# Side-chain substitutions in a nanobody against a ModE-family regulator

The site on this ModE-family transcriptional regulator from Spirochaetales posed a mixed chemical problem. Its largely helical surface placed tryptophan, leucine and methionine among lysines, glutamates and an arginine, so a binder had to cover nonpolar groups without stranding nearby charges.

Target sequence: MDLKLKIYFVDEEGEKFMGAGVLWLLEGIRRHGSIRKAAKEMNLSYAKAHMMMRRLEESLGRQVLSRRKGGEAREGAVLTEYGEGFVETYLTFENEIKHFSKGSFAKFVARMDERFPE

Starting nanobody sequence: QVQLQESGGGLVQAGGSLRLSCTTSGLDDDFYAVSWFRQAPGEEREFVGAIQSMGTYTDYADSVKGRFTISRDNAKNTFYLQMNSLKTEDTAVYYCAAVDSYYYSDASDQDYWGQGTQVTVSS

The two are predicted to dock like this:
């Protein structure tokens, strides 16, 4: 018996706006300075990636990306100071939940075995 | 019911090449990282490299960079570790692992493990 845990944030309408996919995209943007290159690395269309970033920013009420300095293509982007902090904070949060859940799940299994021995 | 199974281990001479396979089943279409770790006798499991399950992102430990390459078979849920220019210090049990997060390089953070396959590099 294994525990599977999926973590994502939803807006007031219950629509997902943050999870593993958005995290991987943000990390890719940090590496490439480009939404298009990050999307390609993830096998996502540019339109999908752009929509994911728009939904994230709308749901947070804060800009996560800004235009890349240096006059590059329109899809040139870097994380804002808020965006960098959000990613770091999300990673810490996700790790804490996953570690806690492993311990809690082990207790569930042990309690079931205690209640219903062979 | 997540299962990871390594294969392709064996004996190889130093300077040689070997390709390991990790066959996966029971993983969702989520964004997993699939990683290779190795463990020599009396040592802790050491990160070797990783690939994002859905894309082309890869990362490698400095000790194997330029010699090892991770790839994926798009059709078969199979991940490969191509090991070239092997050294005697590459001798270890090689494990594949998976995690549904960005913490792919720490053995303590992995959600699932394979059983391991032995690689022995002779001089």

All structures and binding effects were computational predictions, with no experimental measurement behind them. In each round, a script chose substitutions and applied them to the current lead, the best design up to that point. Residues were numbered sequentially along each chain, not by an antibody scheme.

## Round 1: Q52→L and Y102→N

Binder Q52 in CDR2 rested against target W24, while Y102 in CDR3 contacted target W24 and E27 and hydrogen-bonded to R31. Set against the starting design, the Q52→L, Y102→N variant was a weaker predicted binder and was dropped. It had no reliable pose. Loss of the aromatic ring was a plausible cause, although neither substitution was isolated.

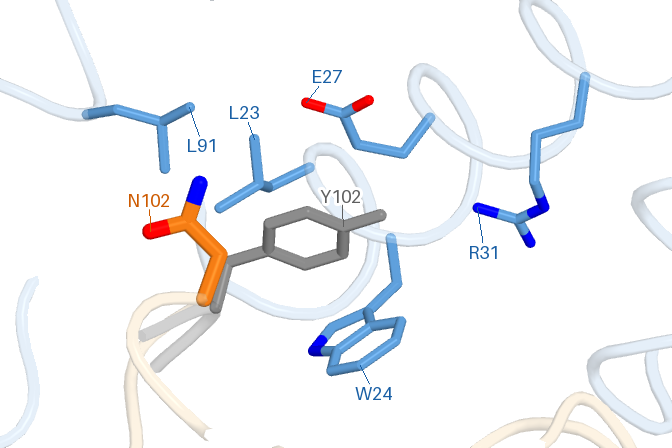
Y102→N overlaid on the earlier pose, with the old side chain gray, the new one orange, and target L23, W24, E27 and R31 blue. The close-ups each come from a single predicted structure, whose polar contacts are dashed; a bond that most other predictions lack is treated as absent in the text.

## Round 2: Q52→I and Y57→W

In CDR2, binder Q52 touched target W24, and Y57 lay against target W24, R31 and E41. Predicted binding after Q52→I and Y57→W deteriorated, so the starting design stayed. The new contacts could not be assigned. Either the branched isoleucine or the larger indole may have fitted poorly.

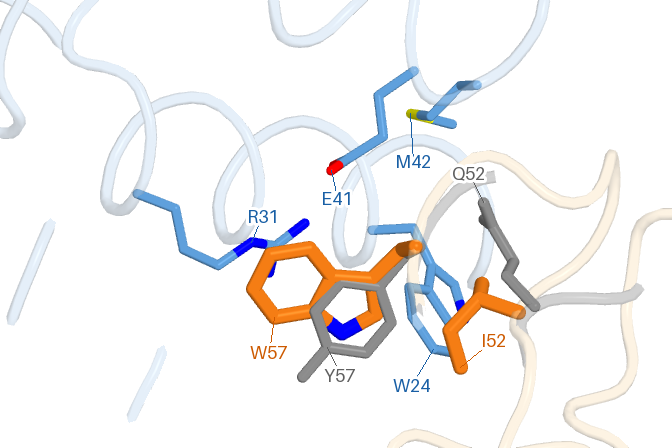
Y57→W and Q52→I overlaid on the earlier pose, beside target W24, R31, E41 and M42.

## Round 3: Y57→A and D109→E

Y57→A removed the binder ring lying against target W24, R31 and E41, while D109→E lengthened a CDR3 residue that grazed target N95 and K102. The variant was predicted to grip more loosely than the current lead and was discarded. Its placement was uncertain, but lost aromatic packing could have contributed.

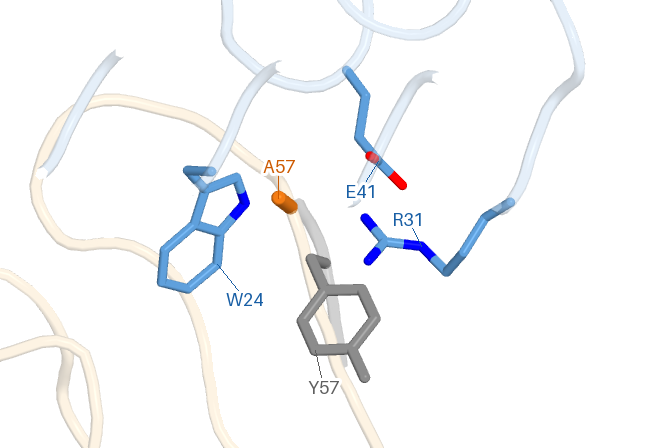
Y57→A with target W24, R31 and E41.

## Round 4: V34→I and Y103→I

Binder V34 in CDR1 made no persistent target contact. Y103 in CDR3 touched target L91 and N95 and hydrogen-bonded to the L91 backbone. In predicted binding, V34→I with Y103→I was an improvement, and the variant became the current lead.

I34 still lacked steady contact, and I103 kept only the packing against target L91. Binder S101 gained a hydrogen bond to target E94, and D109 a salt bridge to target K102. Binder D30 lost its packing against target K6, and D111 its salt bridge to target K98. CDR3 may have settled differently, but neither substitution could be credited alone.

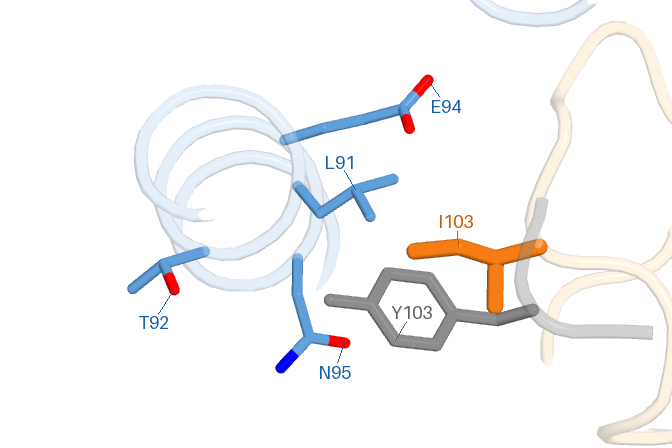
Y103→I with target L91, T92, E94 and N95.

## Round 5: S101→E and S108→Q

In CDR3, binder S101 hydrogen-bonded to target E94, and S108 made a backbone hydrogen bond to target K102. Combining S101→E and S108→Q was predicted to be a large setback, and neither was kept. No dependable pose emerged. Repulsion between the new glutamate and target E94 was one possible explanation.

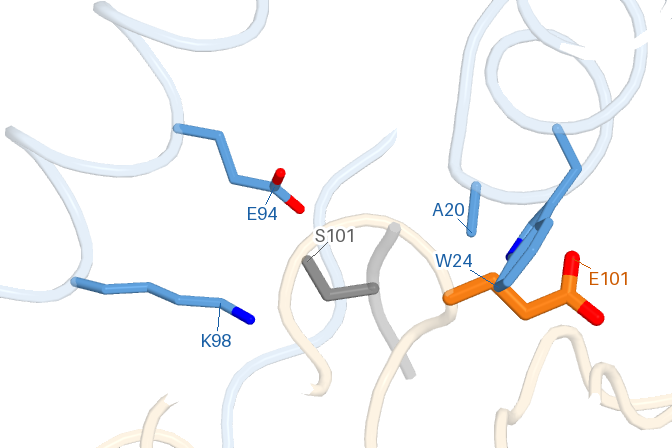
S101→E overlaid on the earlier pose, near target A20, W24, E94 and K98.

## Round 6: F31→Y

F31→Y added a hydroxyl to a CDR1 ring that sat against target G21 and M42. Compared with the current lead, the variant was a far weaker predicted binder and was set aside. It could not be placed reliably, leaving the cause unclear, though the hydroxyl may have been hard to accommodate in this particular design.

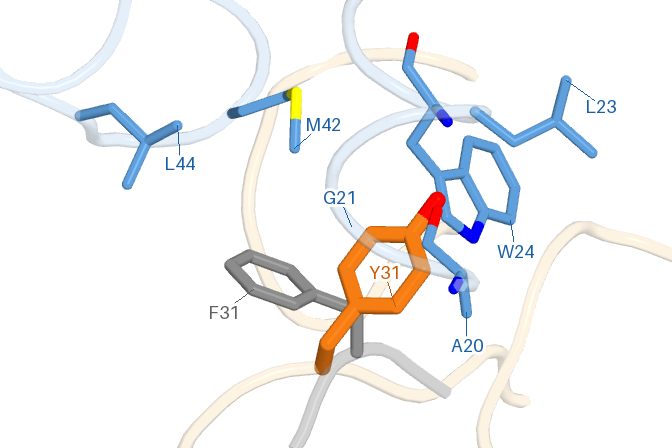
F31→Y overlaid on the earlier pose, among target A20, G21, W24 and M42.

## Round 7: G55→Y and Y102→H

Binder G55 in CDR2 skimmed target E41, M42 and N43. Y102 covered target L23, W24 and E27 and hydrogen-bonded to R31. Modelled binding after G55→Y and Y102→H deteriorated sharply, and the lead was unchanged. The geometry was unresolved. Histidine may have lacked the reach of tyrosine, or replacing glycine may have strained CDR2.

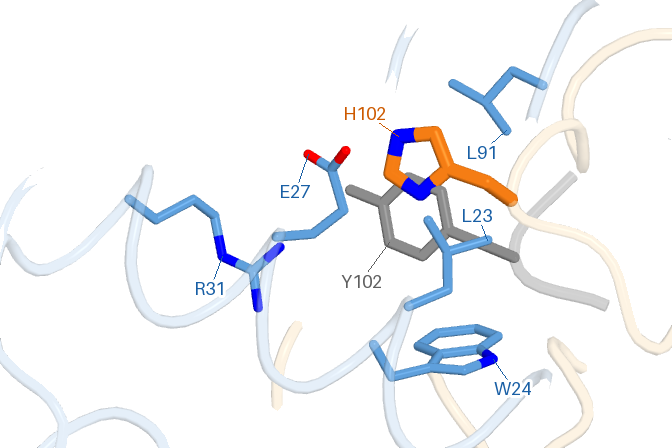
Y102→H with target L23, W24, E27 and R31.

## Round 8: Y32→M and Y104→R

Binder Y32 in CDR1 only brushed target W24, whereas Y104 in CDR3 packed against it. With Y32→M and Y104→R, the nanobody was predicted to grip more tightly than the current lead, and both were carried forward.

M32 remained peripheral, while R104 formed a salt bridge with target E94. Binder D28 gained a salt bridge to target K4, F31 packing against target A20, and S101 a backbone hydrogen bond to target W24. Binder Y57, I103 and D109 lost their respective interactions with target W24, L91 and K102. The charge pair at R104 was a plausible source of the gain, although it was not isolated.

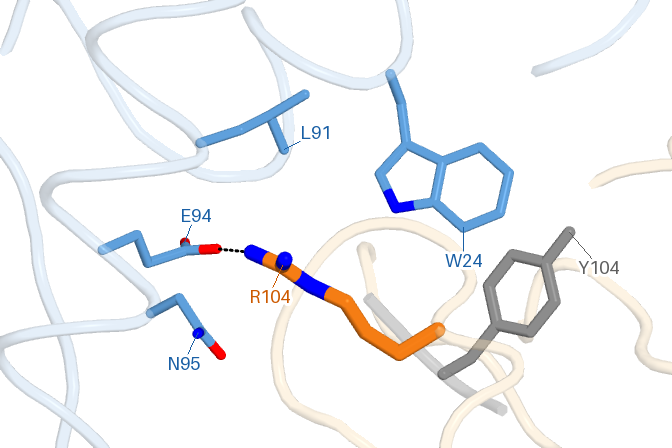
Y104→R with target W24, L91, E94 and N95.

## Round 9: S101→V

Binder S101 now hydrogen-bonded to target E94 and, through its backbone, to W24. In predicted binding, S101→V was a large step backward and was not retained. No trustworthy pose was obtained. Valine adds bulk and lacks a hydroxyl, so this result, like that with glutamate, suggested a need for a small hydrogen-bond donor.

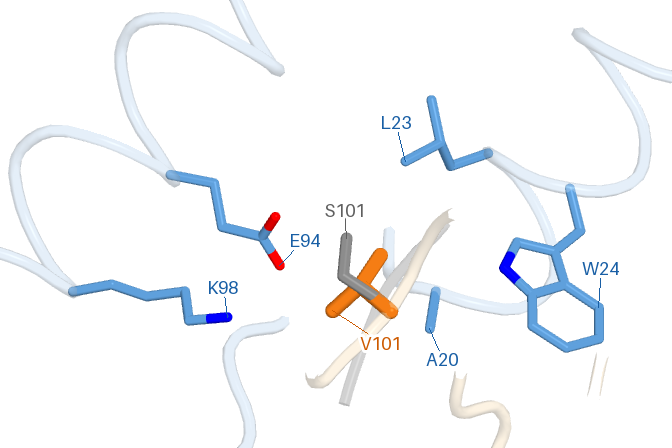
S101→V with target A20, W24, E94 and K98.

## Round 10: Y102→W

Y102→W enlarged the binder residue that spanned target L23, W24 and E27 and hydrogen-bonded to R31. It was computed to be a major setback, and tyrosine stayed.

W102 kept the same packing partners but lost the hydrogen bond. Binder D111 gained packing against target K98, and Q52 lost it against target M42. Together with the asparagine and histidine variants, this suggested that the site favored a ring presenting a hydroxyl toward target R31.

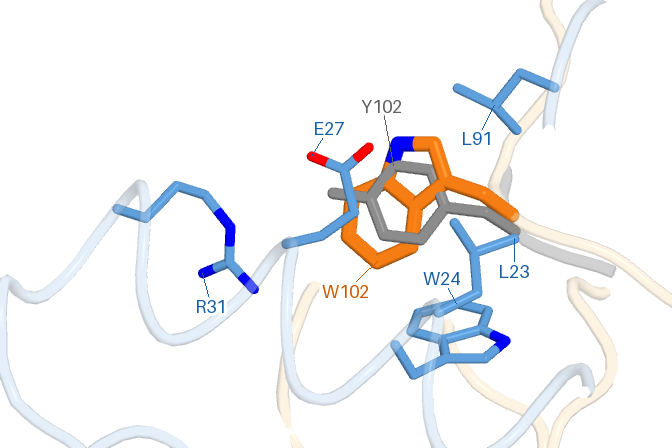
Y102→W with target L23, W24, E27 and R31.

## Round 11: F31→D

Binder F31 lay against target A20, G21 and M42, with a backbone hydrogen bond to W24. Set against the current lead, the F31→D variant was a much weaker predicted binder and was dropped. Its contacts were indeterminate, but a short, charged side chain probably suited this nonpolar patch poorly, since carboxylates are costly to strip of water.

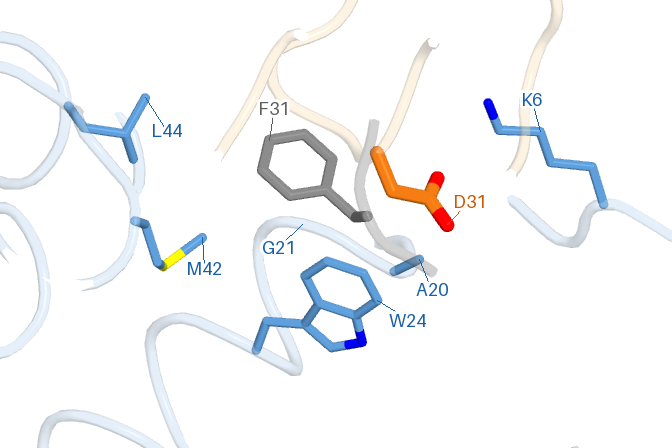
F31→D with target A20, G21, W24 and M42.

## Round 12: D109→L

Binder D109 in CDR3 was by now hydrogen-bonded to target H99. Predicted binding after D109→L improved, and the variant became the current lead.

L109 packed against target N95 and H99. Binder V99 gained contact with target K98, while S108 lost its backbone hydrogen bond to target K102. Nonpolar coverage of this helix, which neither aspartate nor glutamate supplies well, may have outweighed the lost hydrogen bonds.

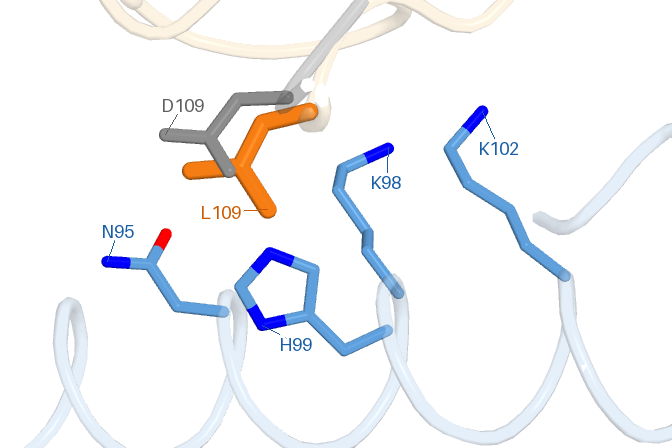
D109→L with target N95, K98, H99 and K102.

## Round 13: F31→Y

F31→Y recurred in a lead whose F31 touched target A20, G21, W24 and M42. The variant was expected to grip about as tightly as the current lead and was not adopted.

Y31 retained those contacts and added a backbone hydrogen bond to target W24. Binder D30 and D100 lost salt bridges to target K6, and V99 lost contact with target K98, perhaps offsetting any gain. The contrast with round 6 suggested that tolerance of tyrosine depended on the surrounding sequence.

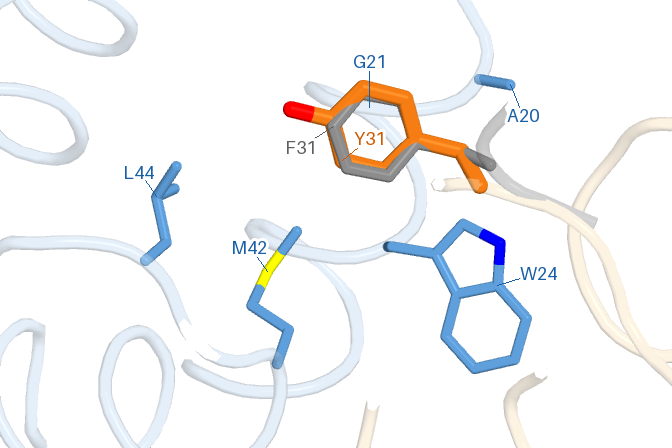
F31→Y with target A20, G21, W24 and M42.

## Round 14: M54→R

Binder M54 in CDR2 made only glancing contact with target M42 and N43. In predicted binding, M54→R was neither a gain nor a loss, and methionine stayed. R54 was equally peripheral, which probably explained why its charge mattered little.

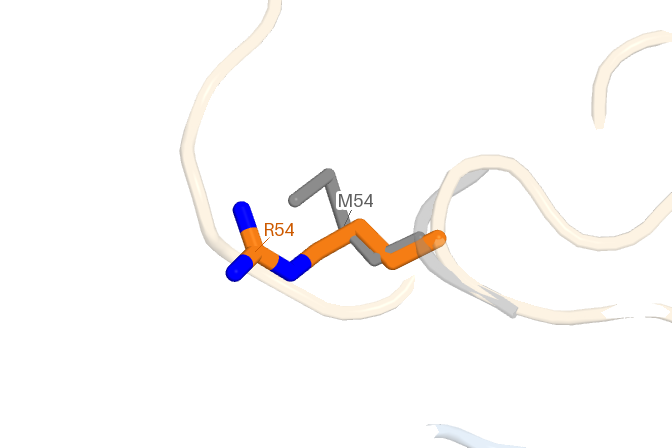
M54→R, with no target residue near enough to be drawn.

## Round 15: F31→Y and M54→R

Binder F31 rested on target A20, G21, W24 and M42, while M54 grazed target M42 and N43. Together, F31→Y and M54→R were a predicted setback, and the current lead stood.

Y31 kept the same packing partners, but R54 now lay against target W24, and binder A33 and I103 lost contact with it. Rearrangement around that tryptophan may have made these separately neutral substitutions costly in combination.

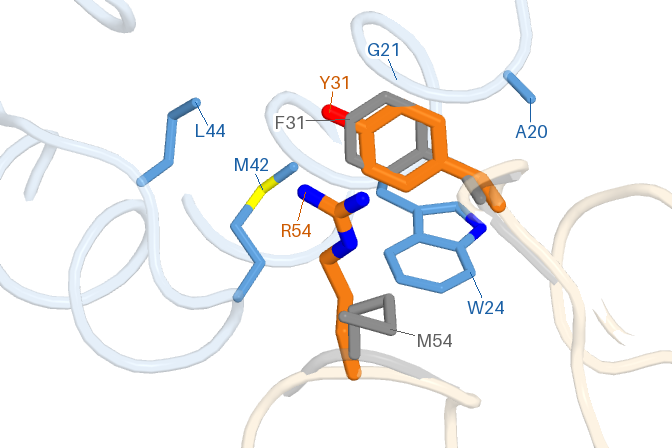
F31→Y and M54→R with target A20, G21, W24 and M42.

## The design carrying Y32→M, V34→I, Y103→I, Y104→R and D109→L

The lead from round 12 was the best overall. It was predicted to bind far better than the starting nanobody, and its interface was modelled with confidence.

Final sequence: QVQLQESGGGLVQAGGSLRLSCTTSGLDDDFMAISWFRQAPGEEREFVGAIQSMGTYTDYADSVKGRFTISRDNAKNTFYLQMNSLKTEDTAVYYCAAVDSYIRSDASLQDYWGQGTQVTVSS

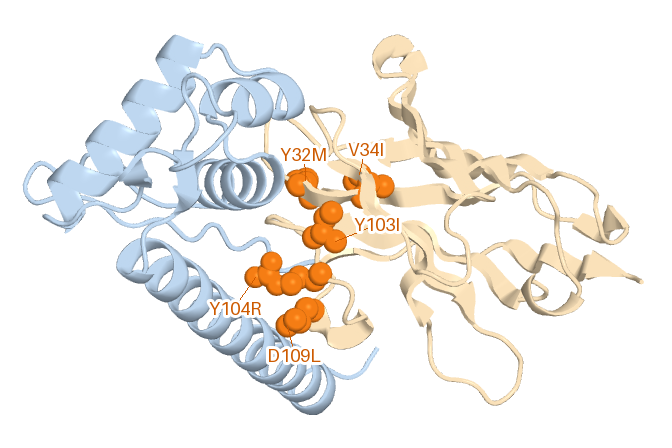
The final complex, with the target pale blue, the binder pale orange, and side chains differing from the start as orange spheres.

## What the predictions favored

The modelled interface centered on target W24, surrounded by binder F31, A33, Q52, Y102 and I103. The predictions favored phenylalanine at binder position 31 for the nonpolar patch, serine at 101 beside target E94, and tyrosine at 102 to combine packing with a hydrogen bond to target R31. Leucine was preferred to aspartate at 109, against target N95 and H99.

Paired substitutions gave less direct support for keeping binder Q52 and Y57 and introducing I103 and R104, the latter opposite target E94. Around this center, binder T56 hydrogen-bonded to the backbone of target E41, and binder D30, D100 and D111 paired with target lysines, although these positions were never varied.

The predictions disfavored an acid at binder position 31, bulkier side chains at 101, and replacements that removed the phenol at 102. Tyrosine at 31 was neutral at best, and unfavorable alongside arginine at 54.